Changing a nanobody against an HPt domain-containing protein

The target was the HPt domain-containing protein from Candidatus Phycosocius bacilliformis.

Target sequence: MMRLDITKPDLSTLKSTYLSSLAVDQDRITGLLSELTYGLAEPRTYKELHRIAHAQAGNAATFGFERLGDAARTINQRLNQAHELSAELEAEVIAWLGELQQICRSYR

Starting nanobody, numbered sequentially along the chain: QVQLVESGGGLVQAGDSLRLACAASGITIEFFQMGWFRQAPGKEREYIARILPDGSGAYYADSVKGRYTISRDNAKNTAYLQMNSLKPEDTANYYCAAQAGVNSDTSPSAYYYWGQGTQVTVSS

Structure prediction before any mutation:
Amino acid sequence: MMRLDITKPDLSTLKSTYLSSLAVDQDRITGLLSELTYGLAEPRTYKELHRIAHAQAGNAATFGFERLGDAARTINQRLNQAHELSAELEAEVIAWLGELQQICRSYR
Amino acid sequence: QVQLVESGGGLVQAGDSLRLACAASGITIEFFQMGWFRQAPGKEREYIARILPDGSGAYYADSVKGRYTISRDNAKNTAYLQMNSLKPEDTANYYCAAQAGVNSDTSPSAYYYWGQGTQVTVSS
């Protein structure tokens, strides 16, 4: 649907930029999901999670992914305030990362 | 919006078998440990079984070990509980639940997403 159409007038430059930037993170999102799911998270896991949450909090709603942007904003704020993931936050993070992964698969 | 929906409950006789299903939406269960709990009238919610996100390990409470089998079909986003050799004391409302990761904590508080339950009644 969308990747093949990045040159058409009905796609904004902002959407193309967003999808391209998300695609760059595709492998890392998959890695984060595995690391968090199987108890293999390291300090860099949380650093990268925070980076992605911060970027998505700033951008996703502008590109028509409002629910994902709202989730990213909430996650980013809680990561700013917390020194560790609660069980509740961890479940929300994994659910959110799973949705991002689906978007990457849909627009490749 | 995450939903877990149990089905397959009913009234059966002692010695019968039942298979419960838990259909999930709003999450991809591939990244969650799935569990089953039950609650008899007037009792606290009891852990029954849990299965790792990839299905590589399944674990059971002593009260059901050997009679129940938990399984998952990640492609259908569904978890299952096969219950054999049912006894009247298995009568309860059965709940599907999900927790992130591979946490071995079996308390209900370790599970974040919950279904509404399906009733299993075993007559003598």
């Amino acid at each position: 649907m969308m990747r093949l159409d990045i040159t058409k007038p009905d796609l904004s430059t902002l959407k193309s930029t967003y999808l391209s930037s998300l695609a760059v993170d595709q492998d890392r999102i998959t890695g984060l999901l595995s690391e968090l799911t199987y108890g293999l998270a390291e300090p860099r896991t949380y650093k990268e999670l925070h980076r992605i949450a911060h970027a998505q909090a700033g951008n996703a709603a502008t590109f028509g992914f409002e629910r994902l942007g709202d989730a990213a904003r909430t996650i980013n704020q809680r990561l700013n305030q917390a020194h560790e993931l609660s069980a509740e936050l961890e479940a929300e993070v994994i659910a959110w990362l799973g949705e991002l992964q689906q978007i990457c698969r849909s627009y490749r | 919006q995450v939903q877990l929906v149990e089905s397959g409950g009913g009234l059966v006789q002692a010695g019968d078998s039942l298979r419960l299903a838990c259909a999930a939406s709003g999450i991809t269960i591939e990244f969650f440990q799935m569990g089953w709990f039950r609650q008899a009238p007037g009792k606290e919610r009891e852990y029954i079984a849990r299965i790792l996100p990839d299905g590589s390990g399944a674990y059971y409470a002593d009260s059901v070990k050997g009679r129940y089998t938990i399984s998952r079909d990640n492609a259908k986003n569904t978890a299952y509980l096969q219950m054999n050799s049912l006894k009247p004391e298995d009568t309860a409302n059965y709940y599907c639940a999900a927790q992130a990761g591979v946490n071995s904590d079996t308390s209900p508080s370790a599970y974040y997403y919950w279904g509404q339950g399906t009733q299993v009644t075993v007559s003598s």

All structures and binding effects here were computed rather than measured, and may be mistaken.

The first mutant combined Phe31Ser in CDR1 with Tyr113Asn in CDR3 and was a poorer predicted binder than the starting design. Phe31 had rested against the target's Leu33 and Ile94, and Tyr113 against its Ala91. The mutant could not be placed reliably on the target. Small polar side chains probably covered these hydrophobic spots less well than aromatic rings. The starting design remained the current lead.

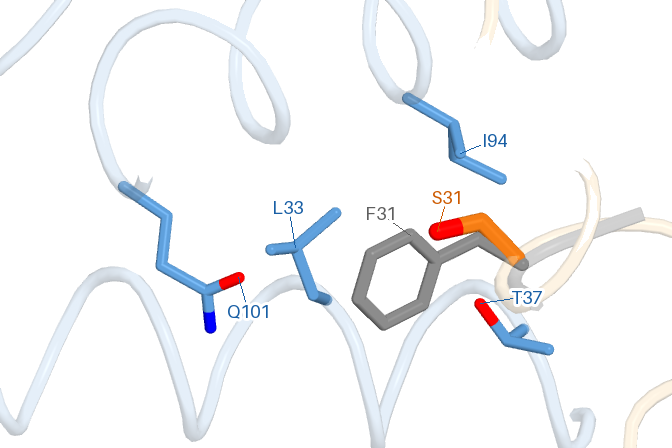
Phe31Ser laid onto the starting pose near target Leu33 and Ile94, with the old side chain gray, the new one orange and target residues blue. Throughout, dashed lines are the polar contacts of just the one model drawn; a bond that most other predictions lack is treated as absent in the text.

Tyr112His, in CDR3, left predicted binding about the same. Tyrosine had hydrogen-bonded to the target's Glu88 and Glu92 and leaned on Glu88 and Ala91. Histidine kept the Ala91 contact and bonded to the backbone of target Ala87 instead. Elsewhere, the binder's Phe31 reached target Gly98 and Gln101, while its Phe32 lost Ala91 and its Ala100 lost Glu90. Gains and losses seemed to cancel, and the change was not kept.

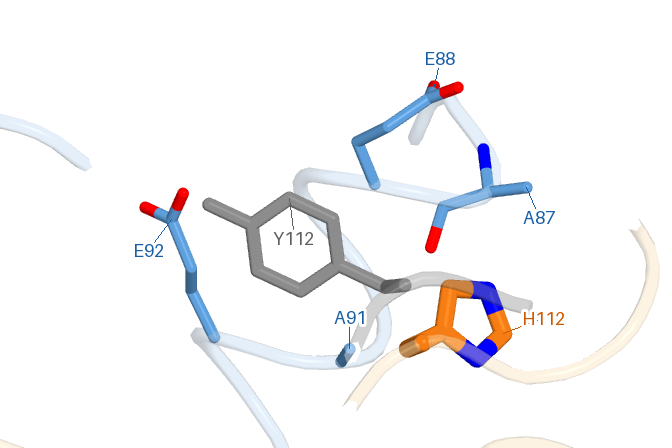
Tyr112His beside target Ala87, Glu88, Ala91 and Glu92.

Pairing Asp54Leu in CDR2 with Tyr113Asn gave a far poorer predicted binder. Asp54 had lain against the target's Tyr38, and Tyr113 against its Ala91. Leucine might seem a natural partner for an aromatic ring, but no dependable complex emerged. Either the lost charge or the lost tyrosine could have been responsible.

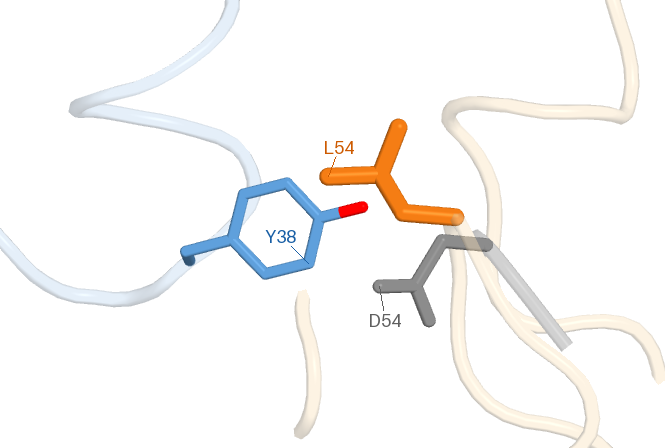
Asp54Leu laid onto the starting pose beside target Tyr38.

With Val102Met and Ser104Thr, both in CDR3, the nanobody became a better predicted binder. Val102 had touched the target's Tyr38 and formed a backbone-to-backbone hydrogen bond with its Thr37. Methionine kept the Tyr38 contact without that bond, and position 104 made no lasting contact before or after. A long, flexible, sulfur-containing side chain may suit the ring, but the contacts did not explain the gain, and neither change was tested alone. This mutant became the current lead.

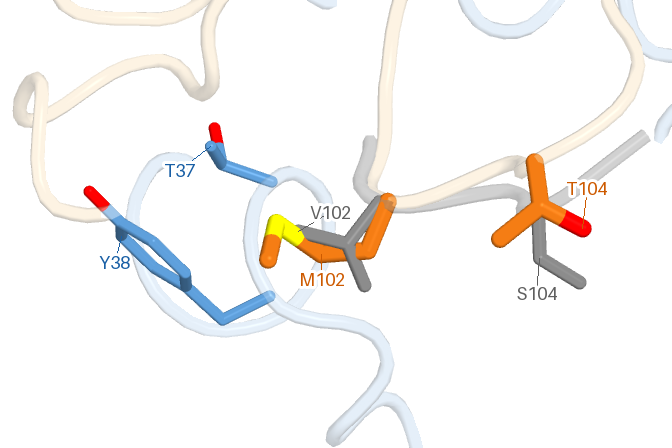
Val102Met and Ser104Thr, with target Thr37 and Tyr38.

A mutant carrying Asp54Tyr and Tyr112His was a much poorer predicted binder. In the current lead, Asp54 only brushed the target's Tyr38, and Tyr112 sat against its Glu88 and Ala91. The mutant's position on the target was uncertain. Because histidine at 112 had been tolerated earlier, suspicion fell on replacing the small, charged aspartate with a ring.

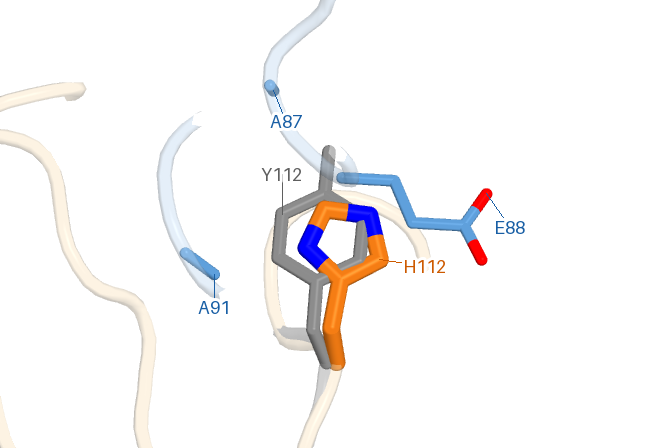
Tyr112His laid onto the current lead's pose near target Ala87, Glu88 and Ala91.

The CDR3 changes Gln99Phe and Tyr112Leu together made a poorer predicted binder. Leucine lay against the target's Glu88 and Ala91 just as tyrosine had, and the binder's position 99 had no stable contact either way, so the contacts left the decline unexplained. Leucine offers no polar group to the nearby glutamates, which may have mattered, as might an effect of phenylalanine on the loop's shape.

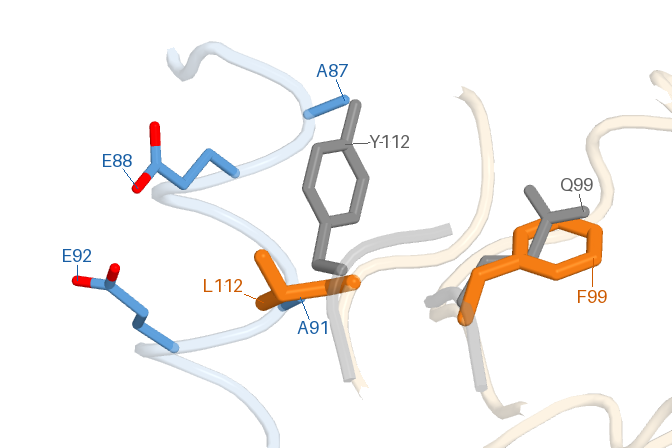
Tyr112Leu and Gln99Phe, with target Ala87, Glu88, Ala91 and Glu92.

Phe31Leu with Tyr113Gly produced a far poorer predicted binder. Phe31 had covered the target's Leu33 and Ile94, while Tyr113 lightly touched its Ala91, Glu92 and Ala95. No trustworthy arrangement was found for the mutant. Leucine is hydrophobic but lacks the broad, flat face of phenylalanine, and glycine removes the side chain and frees the backbone, so either could have unsettled the fit.

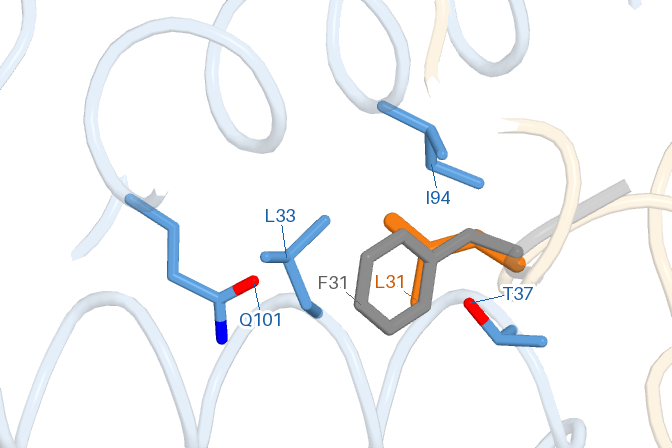
Phe31Leu laid onto the current lead's pose near target Leu33, Thr37, Ile94 and Gln101.

Asp54Asn, on its own, yielded a much poorer predicted binder. The aspartate had only grazed the target's Tyr38, yet exchanging it for a neutral residue of nearly the same shape left the complex unresolved. So light a contact did not account for this. The carboxylate may have supported the CDR2 turn or contributed through its charge, which would also fit the leucine and tyrosine results. Even a conservative change at a marginal contact could be costly.

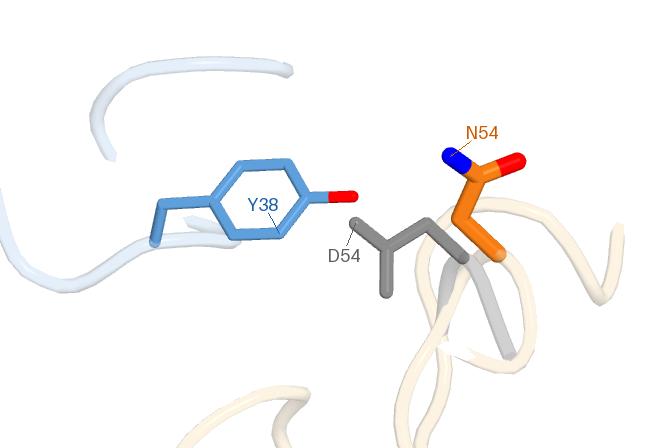
Asp54Asn laid onto the current lead's pose beside target Tyr38.

The mutant with Phe32Tyr in CDR1 and Pro53Ser in CDR2 was a far poorer predicted binder. Phe32 had nestled among the target's Ala91, Ile94 and Ala95, and Pro53 had met its Thr37. The mutant settled into no clear position. An added hydroxyl may have been unwelcome on that nonpolar patch, and serine lacks the ring with which proline stiffens a loop, but the two effects could not be separated.

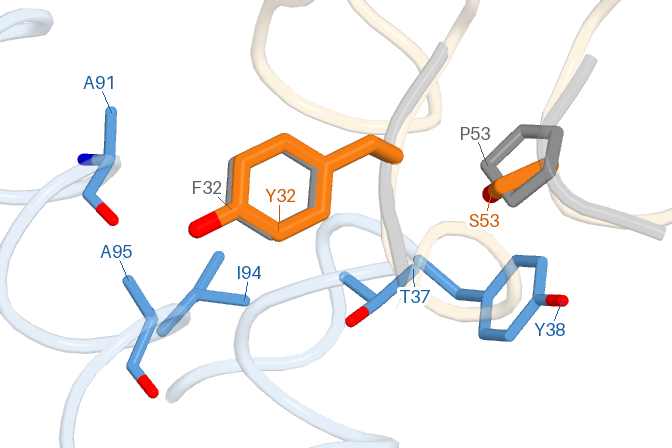
Phe32Tyr and Pro53Ser laid onto the current lead's pose near target Thr37, Tyr38, Ala91, Ile94 and Ala95.

Combining Thr28Arg in CDR1 with Tyr112Ile made for a much poorer predicted binder. Thr28 had skimmed the target's Gly98 and Gln102, and Tyr112 had rested on its Glu88 and Ala91. The new contacts could not be read with confidence. Arginine may have been too long for its spot, or isoleucine, nonpolar and branched near the backbone, a poor substitute for a polar ring.

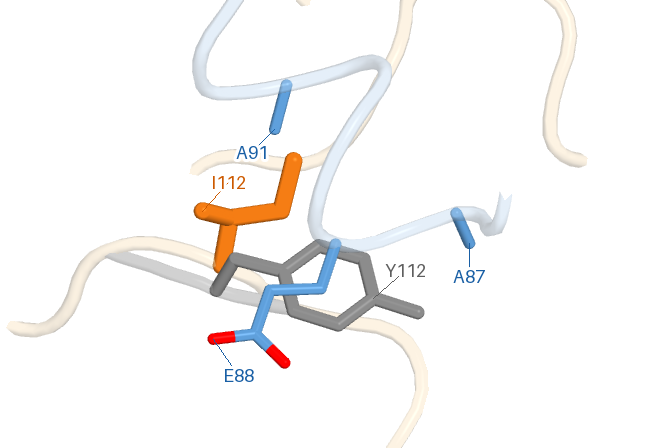
Tyr112Ile laid onto the current lead's pose near target Ala87, Glu88 and Ala91.

After Gly26Asn in CDR1, the nanobody was neither a better nor a poorer predicted binder to any clear degree. Glycine had just reached the target's Ala95, whereas asparagine brushed its Arg67 and Glu99, and the binder's Phe31 picked up target Gly98. This position apparently lay at the rim, with room for a side chain. The current lead stayed as it was.

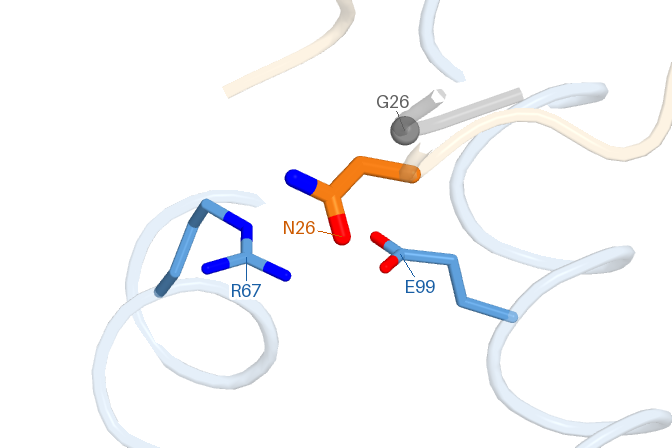
Gly26Asn beside target Arg67 and Glu99.

Changing the neighbours together, as Tyr112Thr and Tyr113Ile, gave a far poorer predicted binder. Between them, the tyrosines had lain on the target's Glu88 and Ala91 and grazed its Glu92 and Ala95. Without them, the nanobody had no well-defined placement. Shorter, branched side chains probably could not span this stretch of helix as the rings had.

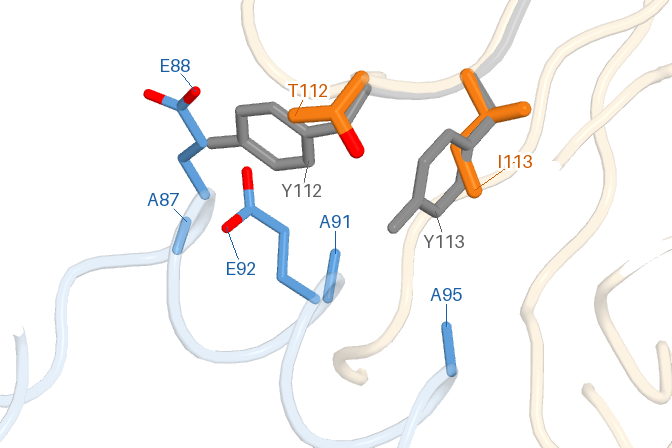
Tyr112Thr and Tyr113Ile laid onto the current lead's pose near target Glu88, Ala91, Glu92 and Ala95.

Tyr112His was tried alone again, now alongside Met102 and Thr104, and the result was a better predicted binder. Histidine kept the contacts with the target's Glu88 and Ala91 and added a hydrogen bond to its Glu92, which tyrosine no longer made in this background. The binder's Phe31 also reached target Gln101. A compact ring that can donate a hydrogen bond plausibly suited this acidic patch. This mutant became the current lead, showing that a change's value could depend on the rest of the sequence.

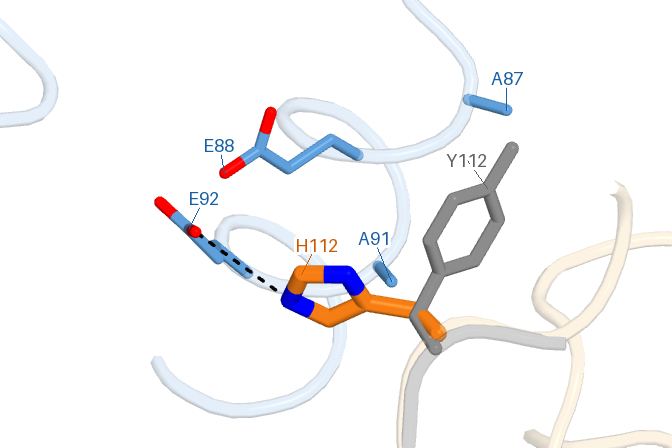
Tyr112His with target Ala87, Glu88, Ala91 and Glu92.

Pro53Leu together with Asp54Phe resulted in a much poorer predicted binder. Proline had sat against the target's Thr37, with aspartate at the fringe of its Tyr38, and the mutant could not be positioned with any certainty. The extra hydrophobic bulk came at the expense of proline's rigidity and aspartate's charge. The asparagine mutant suggested that losing Asp54 could have been enough.

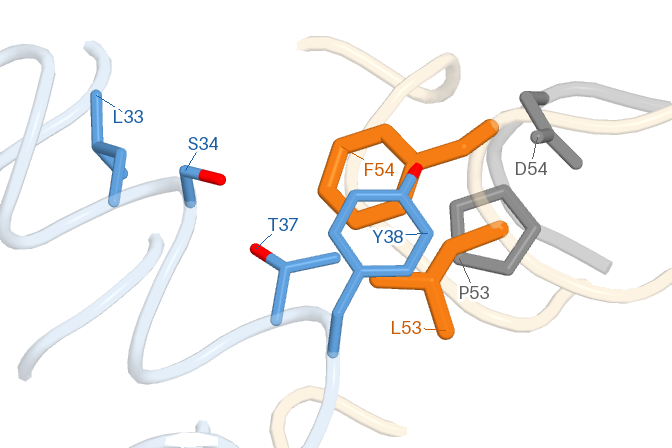
Pro53Leu and Asp54Phe laid onto the current lead's pose near target Leu33, Ser34, Thr37 and Tyr38.

A far poorer predicted binder came from Phe31Trp with Tyr113Asn. Phe31 had fitted against the target's Leu33, Ile94 and Gln101, and Tyr113 had made glancing contact with its Ala91, Glu92 and Ala95. The modelled complex was unreliable. Tryptophan may have been too large, but every replacement of Phe31 so far had come with a loss of Tyr113, so its own effect was unknown.

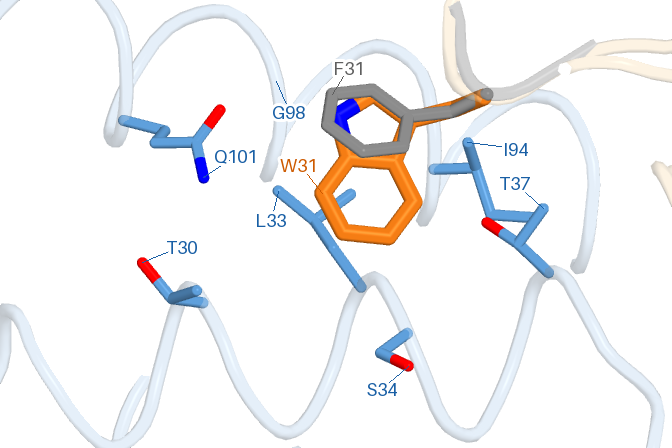
Phe31Trp laid onto the current lead's pose near target Leu33, Thr37, Ile94, Gly98 and Gln101.

His112Arg and Tyr113Leu, made together, left a much poorer predicted binder. His112 had touched the target's Glu88 and Ala91 and hydrogen-bonded to its Glu92, with Tyr113 in light contact next door. Arginine might have been expected to pair with the glutamates, but no convincing complex formed. Charge alone apparently did not make up for giving up both rings.

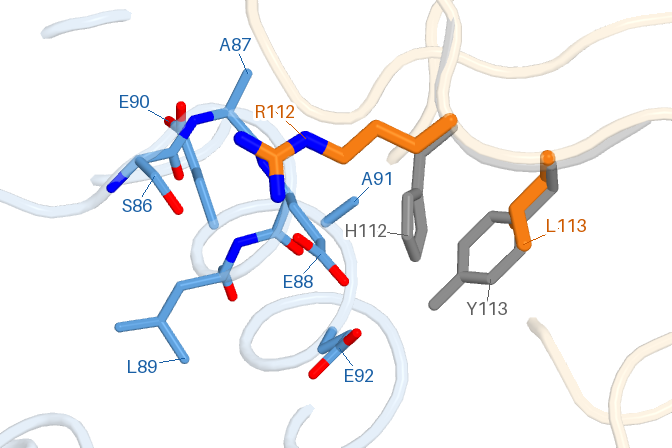
His112Arg and Tyr113Leu laid onto the current lead's pose near target Ala87, Glu88, Ala91 and Glu92.

Gly26Leu plus Gln99Arg gave a better predicted binder. Gly26 had brushed the target's Ala95 and Glu99, and leucine lightly met its Arg67 and Glu99. The binder's position 99 still had no lasting contact, while its Pro53 gained target Tyr38. These modest shifts did not clearly explain the improvement. Leucine may have steadied CDR1, or arginine may have complemented the acidic target surface from a distance. Both were carried forward in the new current lead.

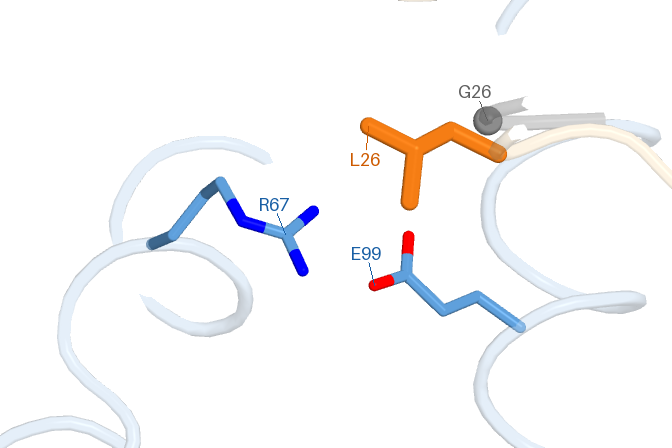
Gly26Leu beside target Arg67 and Glu99.

Tyr113Asn by itself made the nanobody a far poorer predicted binder. Tyrosine had been lying against the target's Ala91 and Ala95. Asparagine held no stable contact, and the binder's neighbouring His112 stopped resting on target Glu92. The ring therefore seemed both to cover the alanines and to help position its neighbour. This change may also have explained much of the decline in the earlier pairs that included it.

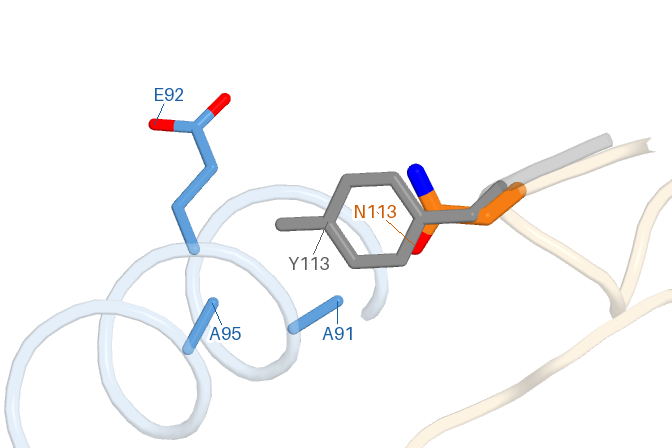
Tyr113Asn with target Ala91, Glu92 and Ala95.

The mutant bearing Phe31Leu and the CDR3 change Ala100Gln was a much poorer predicted binder. Phe31 had lain over the target's Leu33 and Ile94, and Ala100 against its Glu90 and Ala91. The mutant's placement was too uncertain to interpret. Glutamine may have crowded a space suited to a methyl group, or leucine may have underfilled the space left by the ring.

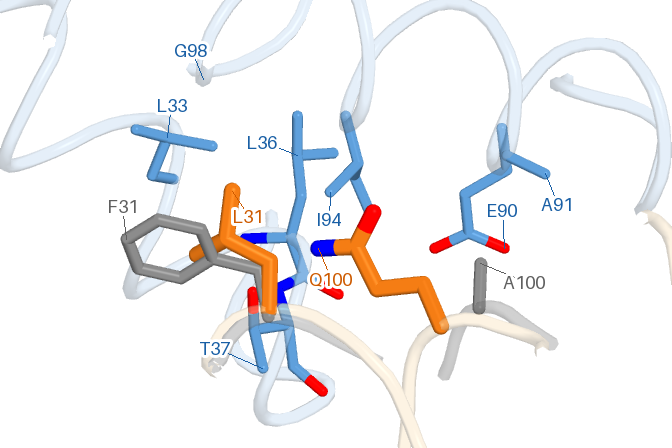
Ala100Gln and Phe31Leu laid onto the current lead's pose near target Leu33, Glu90, Ala91 and Ile94.

The best design overall carried Gly26Leu, Gln99Arg, Val102Met, Ser104Thr and Tyr112His. It was a far better predicted binder than the starting nanobody, and its interface was modelled with confidence.

Final sequence: QVQLVESGGGLVQAGDSLRLACAASLITIEFFQMGWFRQAPGKEREYIARILPDGSGAYYADSVKGRYTISRDNAKNTAYLQMNSLKPEDTANYYCAARAGMNTDTSPSAYHYWGQGTQVTVSS

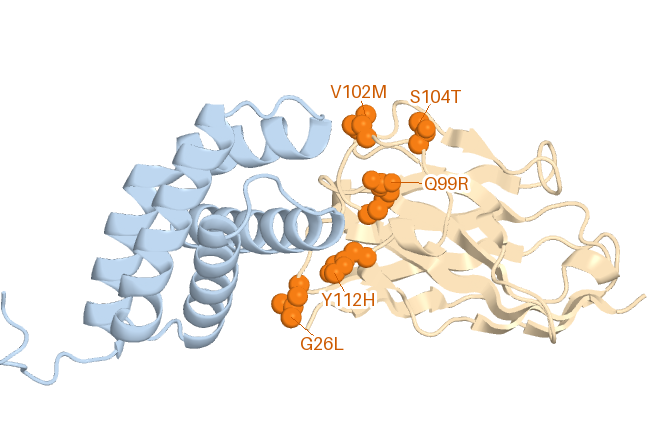
The whole final complex, with the target pale blue, the binder pale orange and the side chains that differ from the start as orange spheres.

The predictions favored a binder that covered the target's nonpolar helical surface with aromatic rings: Phe31 on Leu33 and Ile94, Phe32 on Ala91, Ile94 and Ala95, and Tyr113 on Ala91 and Ala95. The binder's Ile27 added contact with target Ala95, and its small Ala100 fitted against target Glu90 and Ala91. Beside the target's Glu88 and Glu92, a polar ring was preferred at binder position 112, with histidine ahead of tyrosine once Met102 and Thr104 were present. On the other side, the binder's Pro53 met target Thr37 and Tyr38, and its Met102 offered Tyr38 a flexible hydrophobic partner. Binder positions 26, 99 and 104 accepted changes while touching the target lightly or not at all.

The clearest things to avoid, according to the predictions, were replacing the binder's Asp54, even with asparagine, and trading its Tyr113 for a small polar residue, since each was costly as a lone change. Mutants that replaced binder Phe31, Phe32, Pro53 or Ala100, or put a non-aromatic residue at 112, were also poorer predicted binders. Those changes always came in pairs, so the case for leaving each of those positions alone was less certain.